Q: The target is a winged helix-turn-helix transcriptional regulator from Actinomycetes: MSSAPTAPPEWESVSEMFGSLASPLRVGIIALLLERAMSVAELVDALAVTQPLVSHHLRILREHCLVTGERSGRRVVYRLMDDHVGHIVADALKHAEEHAHRDGVPERSTPDLKESP

The starting nanobody, numbered sequentially along its chain, is: DVQLVESGGGLVQAGGSLRLSCAASGFFFSVIYMYWGRQAPGKGREWVSGINGFNGATAYASSVKGRFTISRDNAKNTLYLQMNNLKPEDTALYYCVKSFKGPSSSTDVDSPDDYWGQGTQVTVSS

A model of the two together, with the target as the first chain:
């Protein structure tokens, strides 16, 4: 397949953003940061996972401009980069919640047909 | 708006059982650490049991371990506490609590960001 027929640059940026969200742990980090800003230690505690794992995923999120860290005394406090990130993840969580009690029947039989990764 | 509504309290004989429920709304229930706190007459608030939102891990105060079971139903946005083999010292006002801390850190009930419900009374007669 040649790359001549390419998506607009902004569609590719959006695609990469959703790719960086394709991790339950990264979704969990953002969902917690929706509620308030948190340090690495607070995120480790809330998620009950190891600090290297949280730090790894925060680096990925920061590299994709989804979170930002700010030094506060001896520690870095993380927050969402902007309200857009918050709205996207909040809406995705709401959507998933609303469809959780629908059994895994027909809703899933259609939309995954795209050429997605 | 965050809302936590506890129910299921009542009067029960020692050795009996009760199941508390907490209907939650106004936040992303499935990702948030939730716990039950209680306050006995004339005493401070005490952490009882917590459940992590992300992985479902549970923890219990030593005084209730083996007798109480915390659970959550994300489809109903409801937190539960099954209380078996109740003792007079379990008599308290029981609160559902939304927290940003995990089980190991949230055994303290002093976190300023915790949101407490109105509570449901449990009275265990001897």
């Amino acid at each position: 397949m040649s790359s001549a027929p390419t998506a607009p640059p902004e569609w590719e940026s959006v695609s990469e953003m959703f790719g960086s969200l394709a991790s339950p742990l990264r979704v969990g980090i953002i969902a917690l940061l929706l509620e308030r800003a948190m340090s690495v230690a607070e995120l480790v505690d809330a998620l009950a996972v190891t600090q290297p794992l949280v730090s790894h995923h925060l680096r990925i999120l920061r590299e994709h401009c989804l979170v930002t860290g700010e030094r506060s005394g001896r520690r870095v406090v993380y927050r969402l980069m902007d309200d857009h990130v918050g709205h996207i993840v909040a809406d995705a969580l709401k959507h998933a919640e609303e469809h959780a009690h629908r059994d895994g029947v027909p809703e899933r039989s259609t939309p995954d047909l795209k050429e997605s990764p | 708006d965050v809302q936590l509504v506890e129910s299921g309290g009542g009067l029960v004989q020692a050795g009996g059982s009760l199941r508390l429920s907490c209907a939650a709304s106004g936040f992303f229930f499935s990702v948030i650490y939730m716990y039950w706190g209680r306050q006995a007459p004339g005493k401070g608030r005490e952490w009882v049991s917590g459940i992590n939102g992300f992985n479902g891990a549970t923890a219990y105060a030593s005084s209730v371990k083996g007798r109480f079971t915390i659970s959550r139903d994300n489809a109903k946005n409801t937190l539960y506490l099954q209380m078996n083999n109740l003792k007079p010292e379990d008599t308290a006002l029981y609160y559902c609590v939304k927290s940003f801390k995990g089980p190991s850190s949230s055994t303290d009930v002093d976190s300023p960001d915790d949101y407490w419900g109105q509570g449901t009374q449990v009275t265990v007669s001897s």

A: All structures and outcomes here are computed predictions, and none comes from an experiment.

Q: In the first round, does the binder replacement F100W weaken the interaction with the target?

A: Yes, it weakens the predicted interaction. In CDR3, F100 rests against target E35 and R36, whereas the tryptophan variant has no reliable placement. The larger ring may fit poorly there. The starting design remains the baseline, the best design so far, on which each round builds.

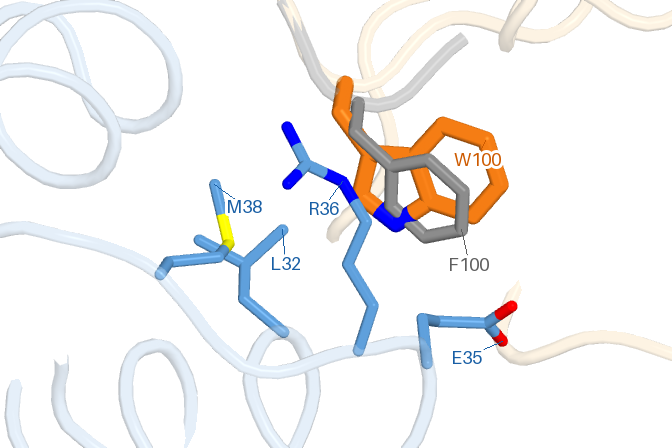
F100W is shown near target L32, E35, R36 and M38, with the old side chain gray, the new one orange and target residues blue. Here and below, any dashes link polar atoms that lie close in one sampled model; the text counts only contacts that most of the models share.

Q: How does I32F affect recognition of the target?

A: Predicted recognition improves. In CDR1, I32 lies against target E35; phenylalanine keeps that contact and also reaches target L32. Its ring probably covers more nonpolar surface on this helix. I32F joins the baseline.

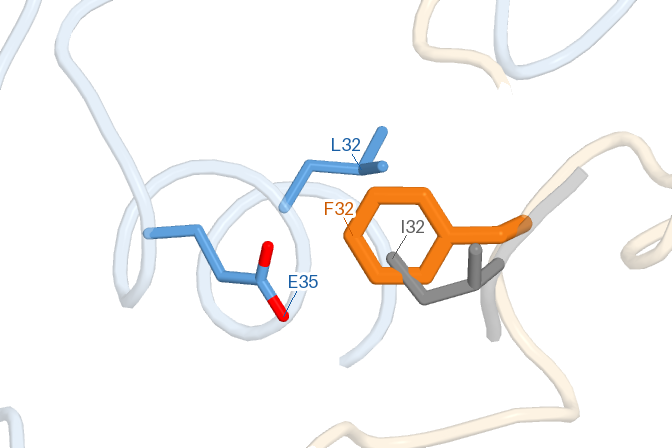
I32F is shown with target L32 and E35.

Q: Does N52L+K101W improve affinity?

A: No, predicted affinity drops sharply. In the baseline, N52 in CDR2 hydrogen-bonds to the backbone of target A46, and K101 in CDR3 grazes target D45 and A46. Leucine's side chain cannot make that bond, and tryptophan adds bulk, but the variant cannot be placed reliably, so the cause is unclear. Neither replacement is kept.

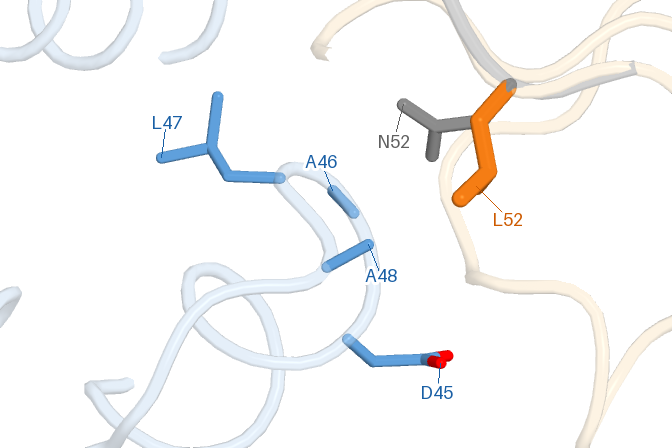
N52L is laid onto the earlier design's pose beside target D45, A46, L47 and A48.

Q: Is F32P+F54L+N55F affinity-enhancing, affinity-reducing or affinity-neutral?

A: Affinity-reducing, by prediction. Beforehand, binder F32 contacts target L32 and E35. In CDR2, F54 sits against target L25 and L47, while N55 brushes target A48 and L113. Afterwards, no dependable arrangement emerges. Losing the rings at 32 and 54 could cost packing, and proline could distort CDR1, but these effects cannot be separated. The baseline stands.

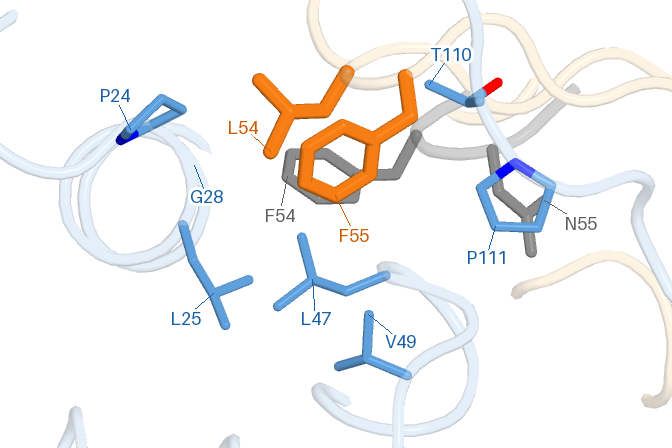
F54L+N55F is shown with target P24, L25, L47 and V49.

Q: Does F28Y+G102L weaken the interaction?

A: Yes, the modelled interaction weakens. In CDR1, tyrosine keeps F28's contacts with target L34, A90 and L93. In CDR3, G102's backbone hydrogen bond to target D45 disappears, and leucine finds no steady partner. The binder shifts, its S105 also lets go of D45, and its F100 trades target R36 for L32. The lost bonds may matter in this setting, though neither replacement is isolated. Both are dropped.

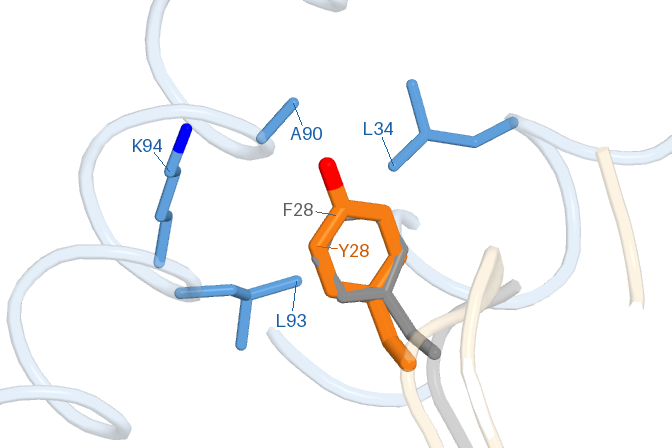
F28Y is shown with target L34, A90, L93 and K94.

Q: What does F54I+G102A do to recognition?

A: Predicted recognition suffers. Binder I54 retains target L47 but exchanges L25 for L113, and binder A102 loses glycine's bond to target D45. In the shifted pose, binder N52 and S105 lose their hydrogen bonds too. New contacts, from binder F100 to target L32 and binder K101 to target D45, apparently fail to compensate. The baseline is unchanged.

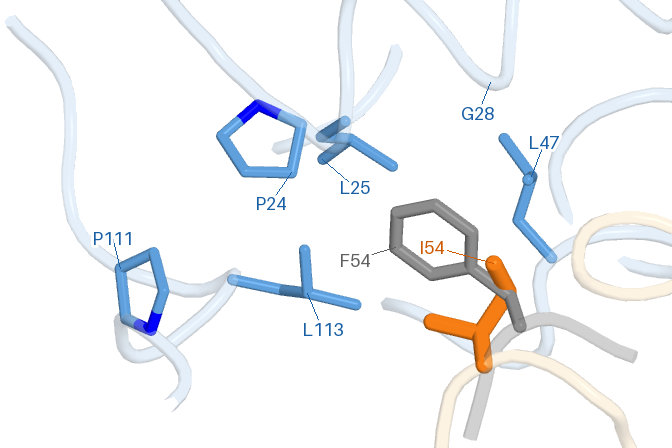
F54I is shown with target P24, L25, L47 and L113.

Q: Can you tell me whether F27V+V31T+G102L improves affinity?

A: It does not; computed affinity falls steeply. In the baseline's CDR1, F27 skims target E35, and V31 nestles against target G28, A31 and L32. Binder G102 bonds to target D45. Threonine may be too polar for valine's patch, but the variant has no trustworthy pose to confirm this, and the other replacements could contribute. None is kept.

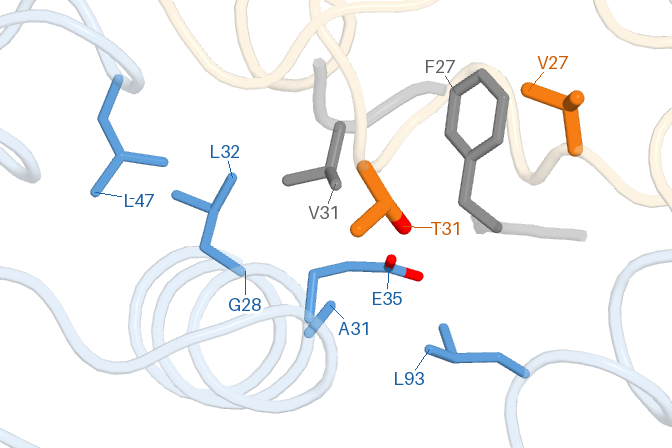
F27V+V31T is shown with target G28, A31, L32 and E35.

Q: How would you categorise the effect of K101R on affinity?

A: Affinity-neutral, as modelled. Arginine, like lysine, makes only glancing contact with target D45 and A46. Exchanging one long, positive side chain for another at the interface's edge seems to change little. The baseline keeps K101.

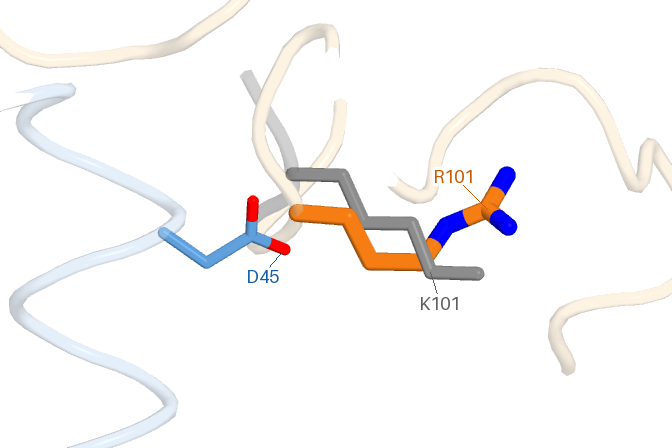
K101R is shown beside target D45.

Q: Does F54E+F100L+S105F weaken the interaction?

A: Yes, the predicted interaction is far weaker. In the baseline, F54 meets target L25 and L47, F100 lies along target E35, R36 and M38, and S105 hydrogen-bonds to target D45. The variant's placement is uncertain. Glutamate brings charge to a hydrophobic patch, and phenylalanine at 105 removes a bonding hydroxyl. Both are plausible costs, but the blame cannot be assigned. The baseline holds.

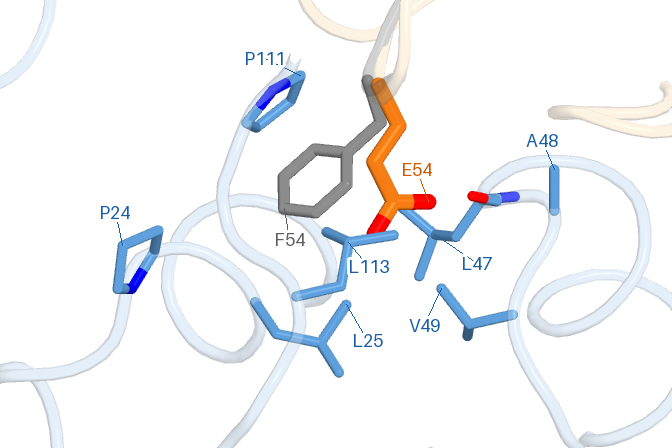
F54E is laid onto the earlier design's pose near target P24, L25, L47 and V49.

Q: What is the effect of F28I on recognition?

A: Predicted recognition looks essentially the same. Isoleucine keeps the contacts with target A90 and L93 and meets A31 in place of L34. This suggests that the patch accepts a sizeable hydrophobic side chain without requiring a ring. The baseline retains F28.

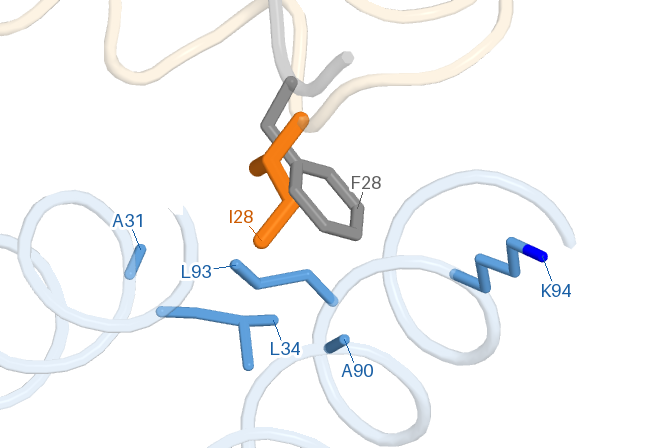
F28I is shown with target A31, L34, A90 and L93.

Q: Does Y33V+N52A+K101R improve affinity?

A: Yes, predicted affinity improves. In CDR1, Y33 has no steady partner, but valine settles against target A46. Binder A52 gives up asparagine's bond to the A46 backbone and only brushes target A46 and A48, while binder R101 stays peripheral. The pose shifts: binder P103 gains target A48, binder F28 loses target L34, and binder V31 loses target G28.

Since K101R alone is neutral, the smaller side chains at 33 and 52 are the likelier cause, perhaps by allowing a closer fit around target A46. All three replacements enter the baseline.

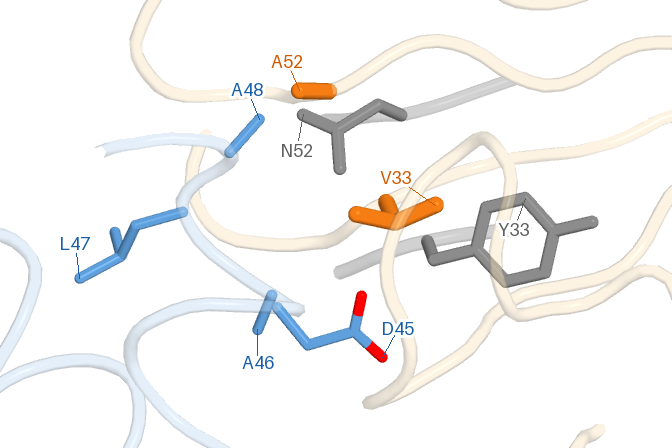
Y33V+N52A is shown with target D45, A46, L47 and A48.

Q: Is F28S+G56L enhancing, reducing or neutral for affinity?

A: Affinity-reducing, in the prediction. Binder F28 leans on target A90 and L93, whereas serine scarcely reaches L93, and the pose moves. Position 56 in CDR2 has no lasting target contact before or after. Lost hydrophobic packing is a likely explanation, though leucine might also disturb its loop. Both are discarded.

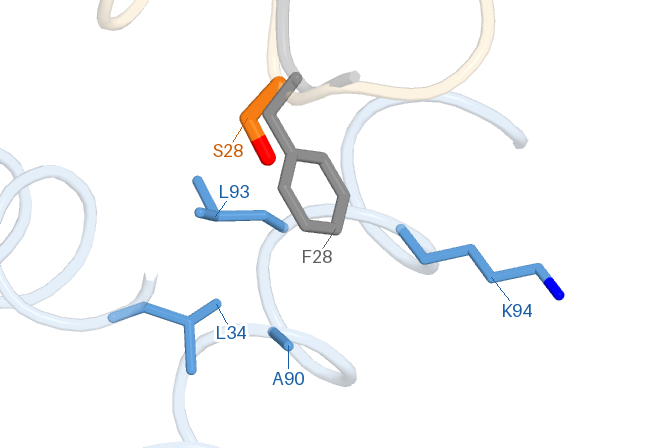
F28S is shown with target L34, A90, L93 and K94.

Q: Does I51V+D113Q weaken the interaction?

A: No, the predicted interaction is essentially unaffected. Position 51 in CDR2 has no steady target contact either way. In CDR3, D113's salt bridge with target R36 gives way to a faint touch from glutamine. As the binder shifts, its F28 regains target L34 and its G102 forms a backbone-to-backbone hydrogen bond with target D45, possibly offsetting the loss. The baseline stays as it is.

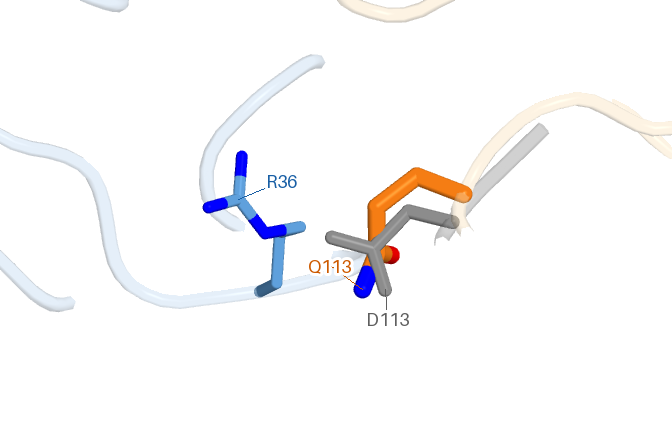
D113Q is shown beside target R36.

Q: How does recognition respond to F28T+A57E+P103R?

A: Predicted recognition suffers badly. Binder T28 keeps target L93 but loses A90. In CDR2, E57 grazes target A48 just as alanine does, while in CDR3, R103 gives up proline's contact with A48. The pose shifts, and binder S105 loses its bond to target D45. Thinner packing at separate patches may add up. Nothing is carried forward.

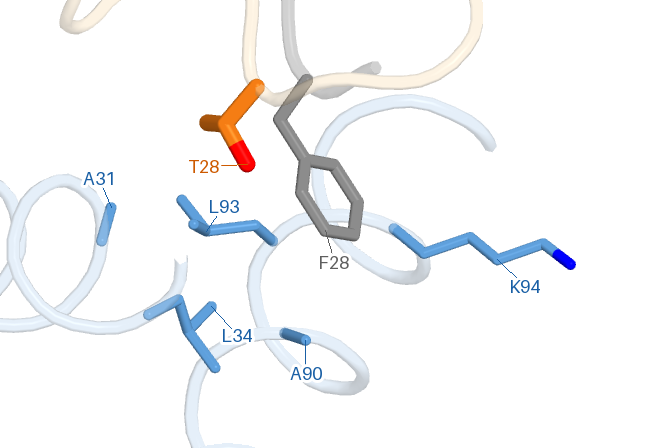
F28T is shown with target A31, L34, A90 and L93.

Q: Does F100L+G102L raise the binder's affinity?

A: Yes, computed affinity improves. Binder L100 keeps target M38, gives up E35 and R36, and forms a backbone-to-backbone hydrogen bond with target A46. Binder L102 loses glycine's bond to target D45 and only skims D45 and A48. The pose shifts, parting binder F32 from target L32, binder P103 from target A48, and binder S105 from target D45.

The new backbone bond may reflect a better-seated CDR3 that outweighs these losses. Each replacement also appears in an earlier, unfavourable combination, so context seems to matter. Both join the baseline.

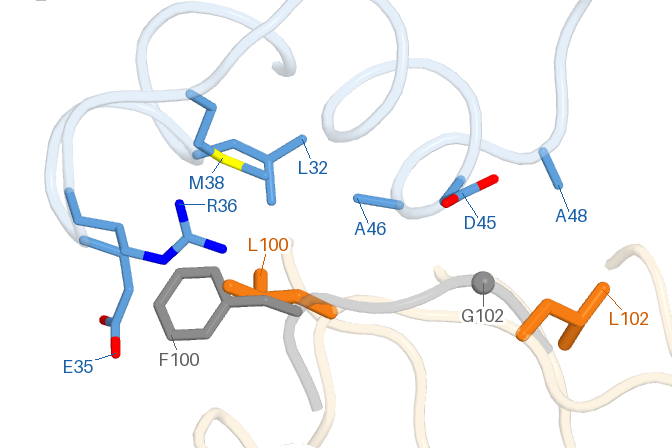
F100L+G102L is shown with target E35, R36, M38, D45, A46 and A48.

Q: Which affinity category fits F54V+N55T+L102V?

A: Strongly affinity-reducing, as predicted. In this baseline, F54 covers target P24, L25, L47 and V49, and N55 hydrogen-bonds to the backbone of target A48. Binder V54 retains only L47, T55 loses the bond, and V102 loses leucine's light contacts. Binder L100 gains target E35, but that probably cannot make up for the diminished CDR2 contacts. The baseline stands.

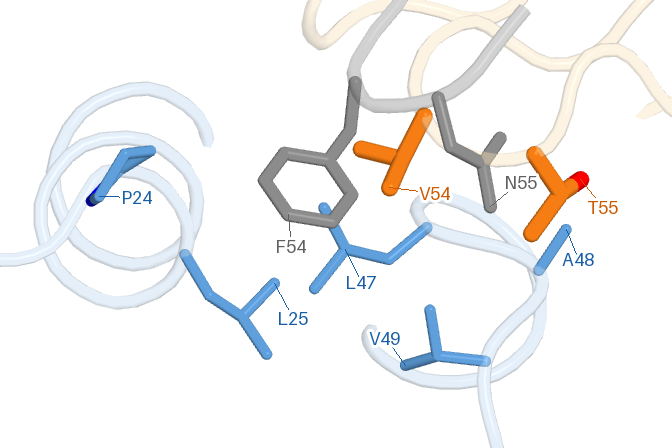
F54V+N55T is shown with target P24, L25, L47, A48 and V49.

Q: Does A57I+L102M+D113N improve affinity?

A: No, expected affinity drops a long way. Binder I57 makes fuller contact with target A48 than alanine does, M102 keeps just a light touch on target D45, and N113 loses the salt bridge with target R36. The shifted binder brings its L100 against target E35 and R36. The lost bridge may contribute, but I51V+D113Q tolerates that loss, so the contacts do not explain so large a drop. None is kept.

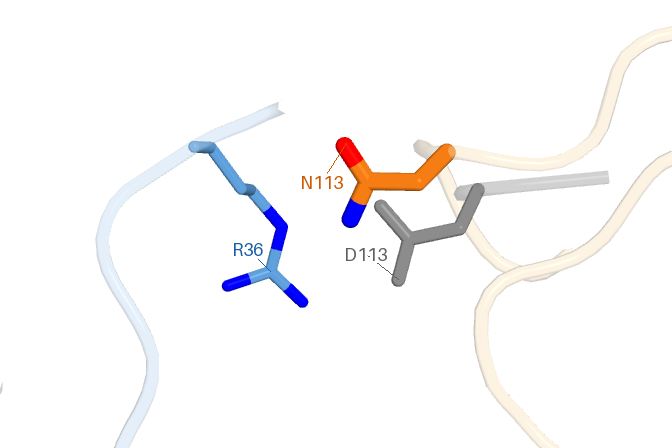
D113N is shown beside target R36.

Q: Does F32R+F54Y weaken the interaction?

A: Yes, it greatly weakens the predicted interaction. Binder R32 replaces ring packing with a salt bridge to target E35, and Y54 keeps target P24, L25, L47 and V49. Binder F28 even gains target L34, and binder L100 gains target E42 and A46. These contacts do not account for the result, though burying a charge or a hydroxyl could be costly. The baseline is retained.

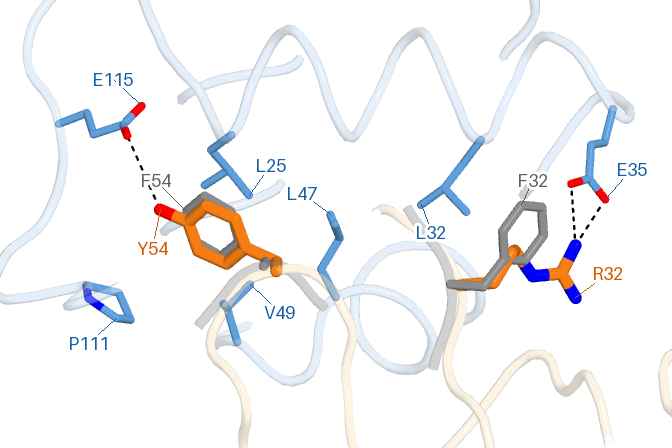
F32R+F54Y is shown with target L25, L32, E35, L47 and V49.

Q: Which design is best overall?

A: The one carrying I32F+Y33V+N52A+F100L+K101R+G102L, which is predicted to be far better than the start and has a confidently modelled interface: DVQLVESGGGLVQAGGSLRLSCAASGFFFSVFVMYWGRQAPGKGREWVSGIAGFNGATAYASSVKGRFTISRDNAKNTLYLQMNNLKPEDTALYYCVKSLRLPSSSTDVDSPDDYWGQGTQVTVSS

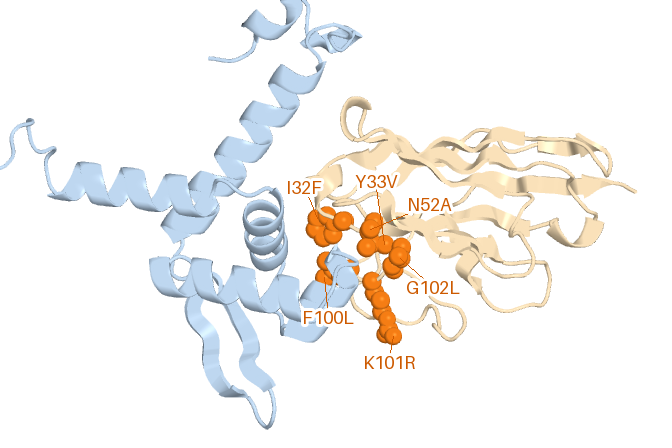
The final complex is shown with the target pale blue, the binder pale orange and side chains that differ from the start as orange spheres.

Q: What does this target want from a binder?

A: The predictions favour hydrophobic packing supported by hydrogen bonds to the target's backbone. In CDR1, that means phenylalanine or isoleucine at 28 against target A90 and L93, valine at 31 against target A31 and L32, and phenylalanine at 32 against target E35. Compact side chains at binder 33 and 52 appear to suit the surface around target A46.

In CDR2, they favour F54 on the patch of target P24, L25, L47 and V49, with N55 bonding to the backbone of target A48. In CDR3, they favour leucines at 100 and 102 together, with L100 meeting target M38 and the A46 backbone. Binder K98 and D113 supply salt bridges to target E35 and R36, although K98 is never varied and the evidence on D113 is mixed.

The predictions argue against tryptophan at binder 100, small polar residues at 28, proline or arginine at 32, and every tried replacement of F54. Apart from F100W, those warnings come from combined replacements, so each is tentative on its own.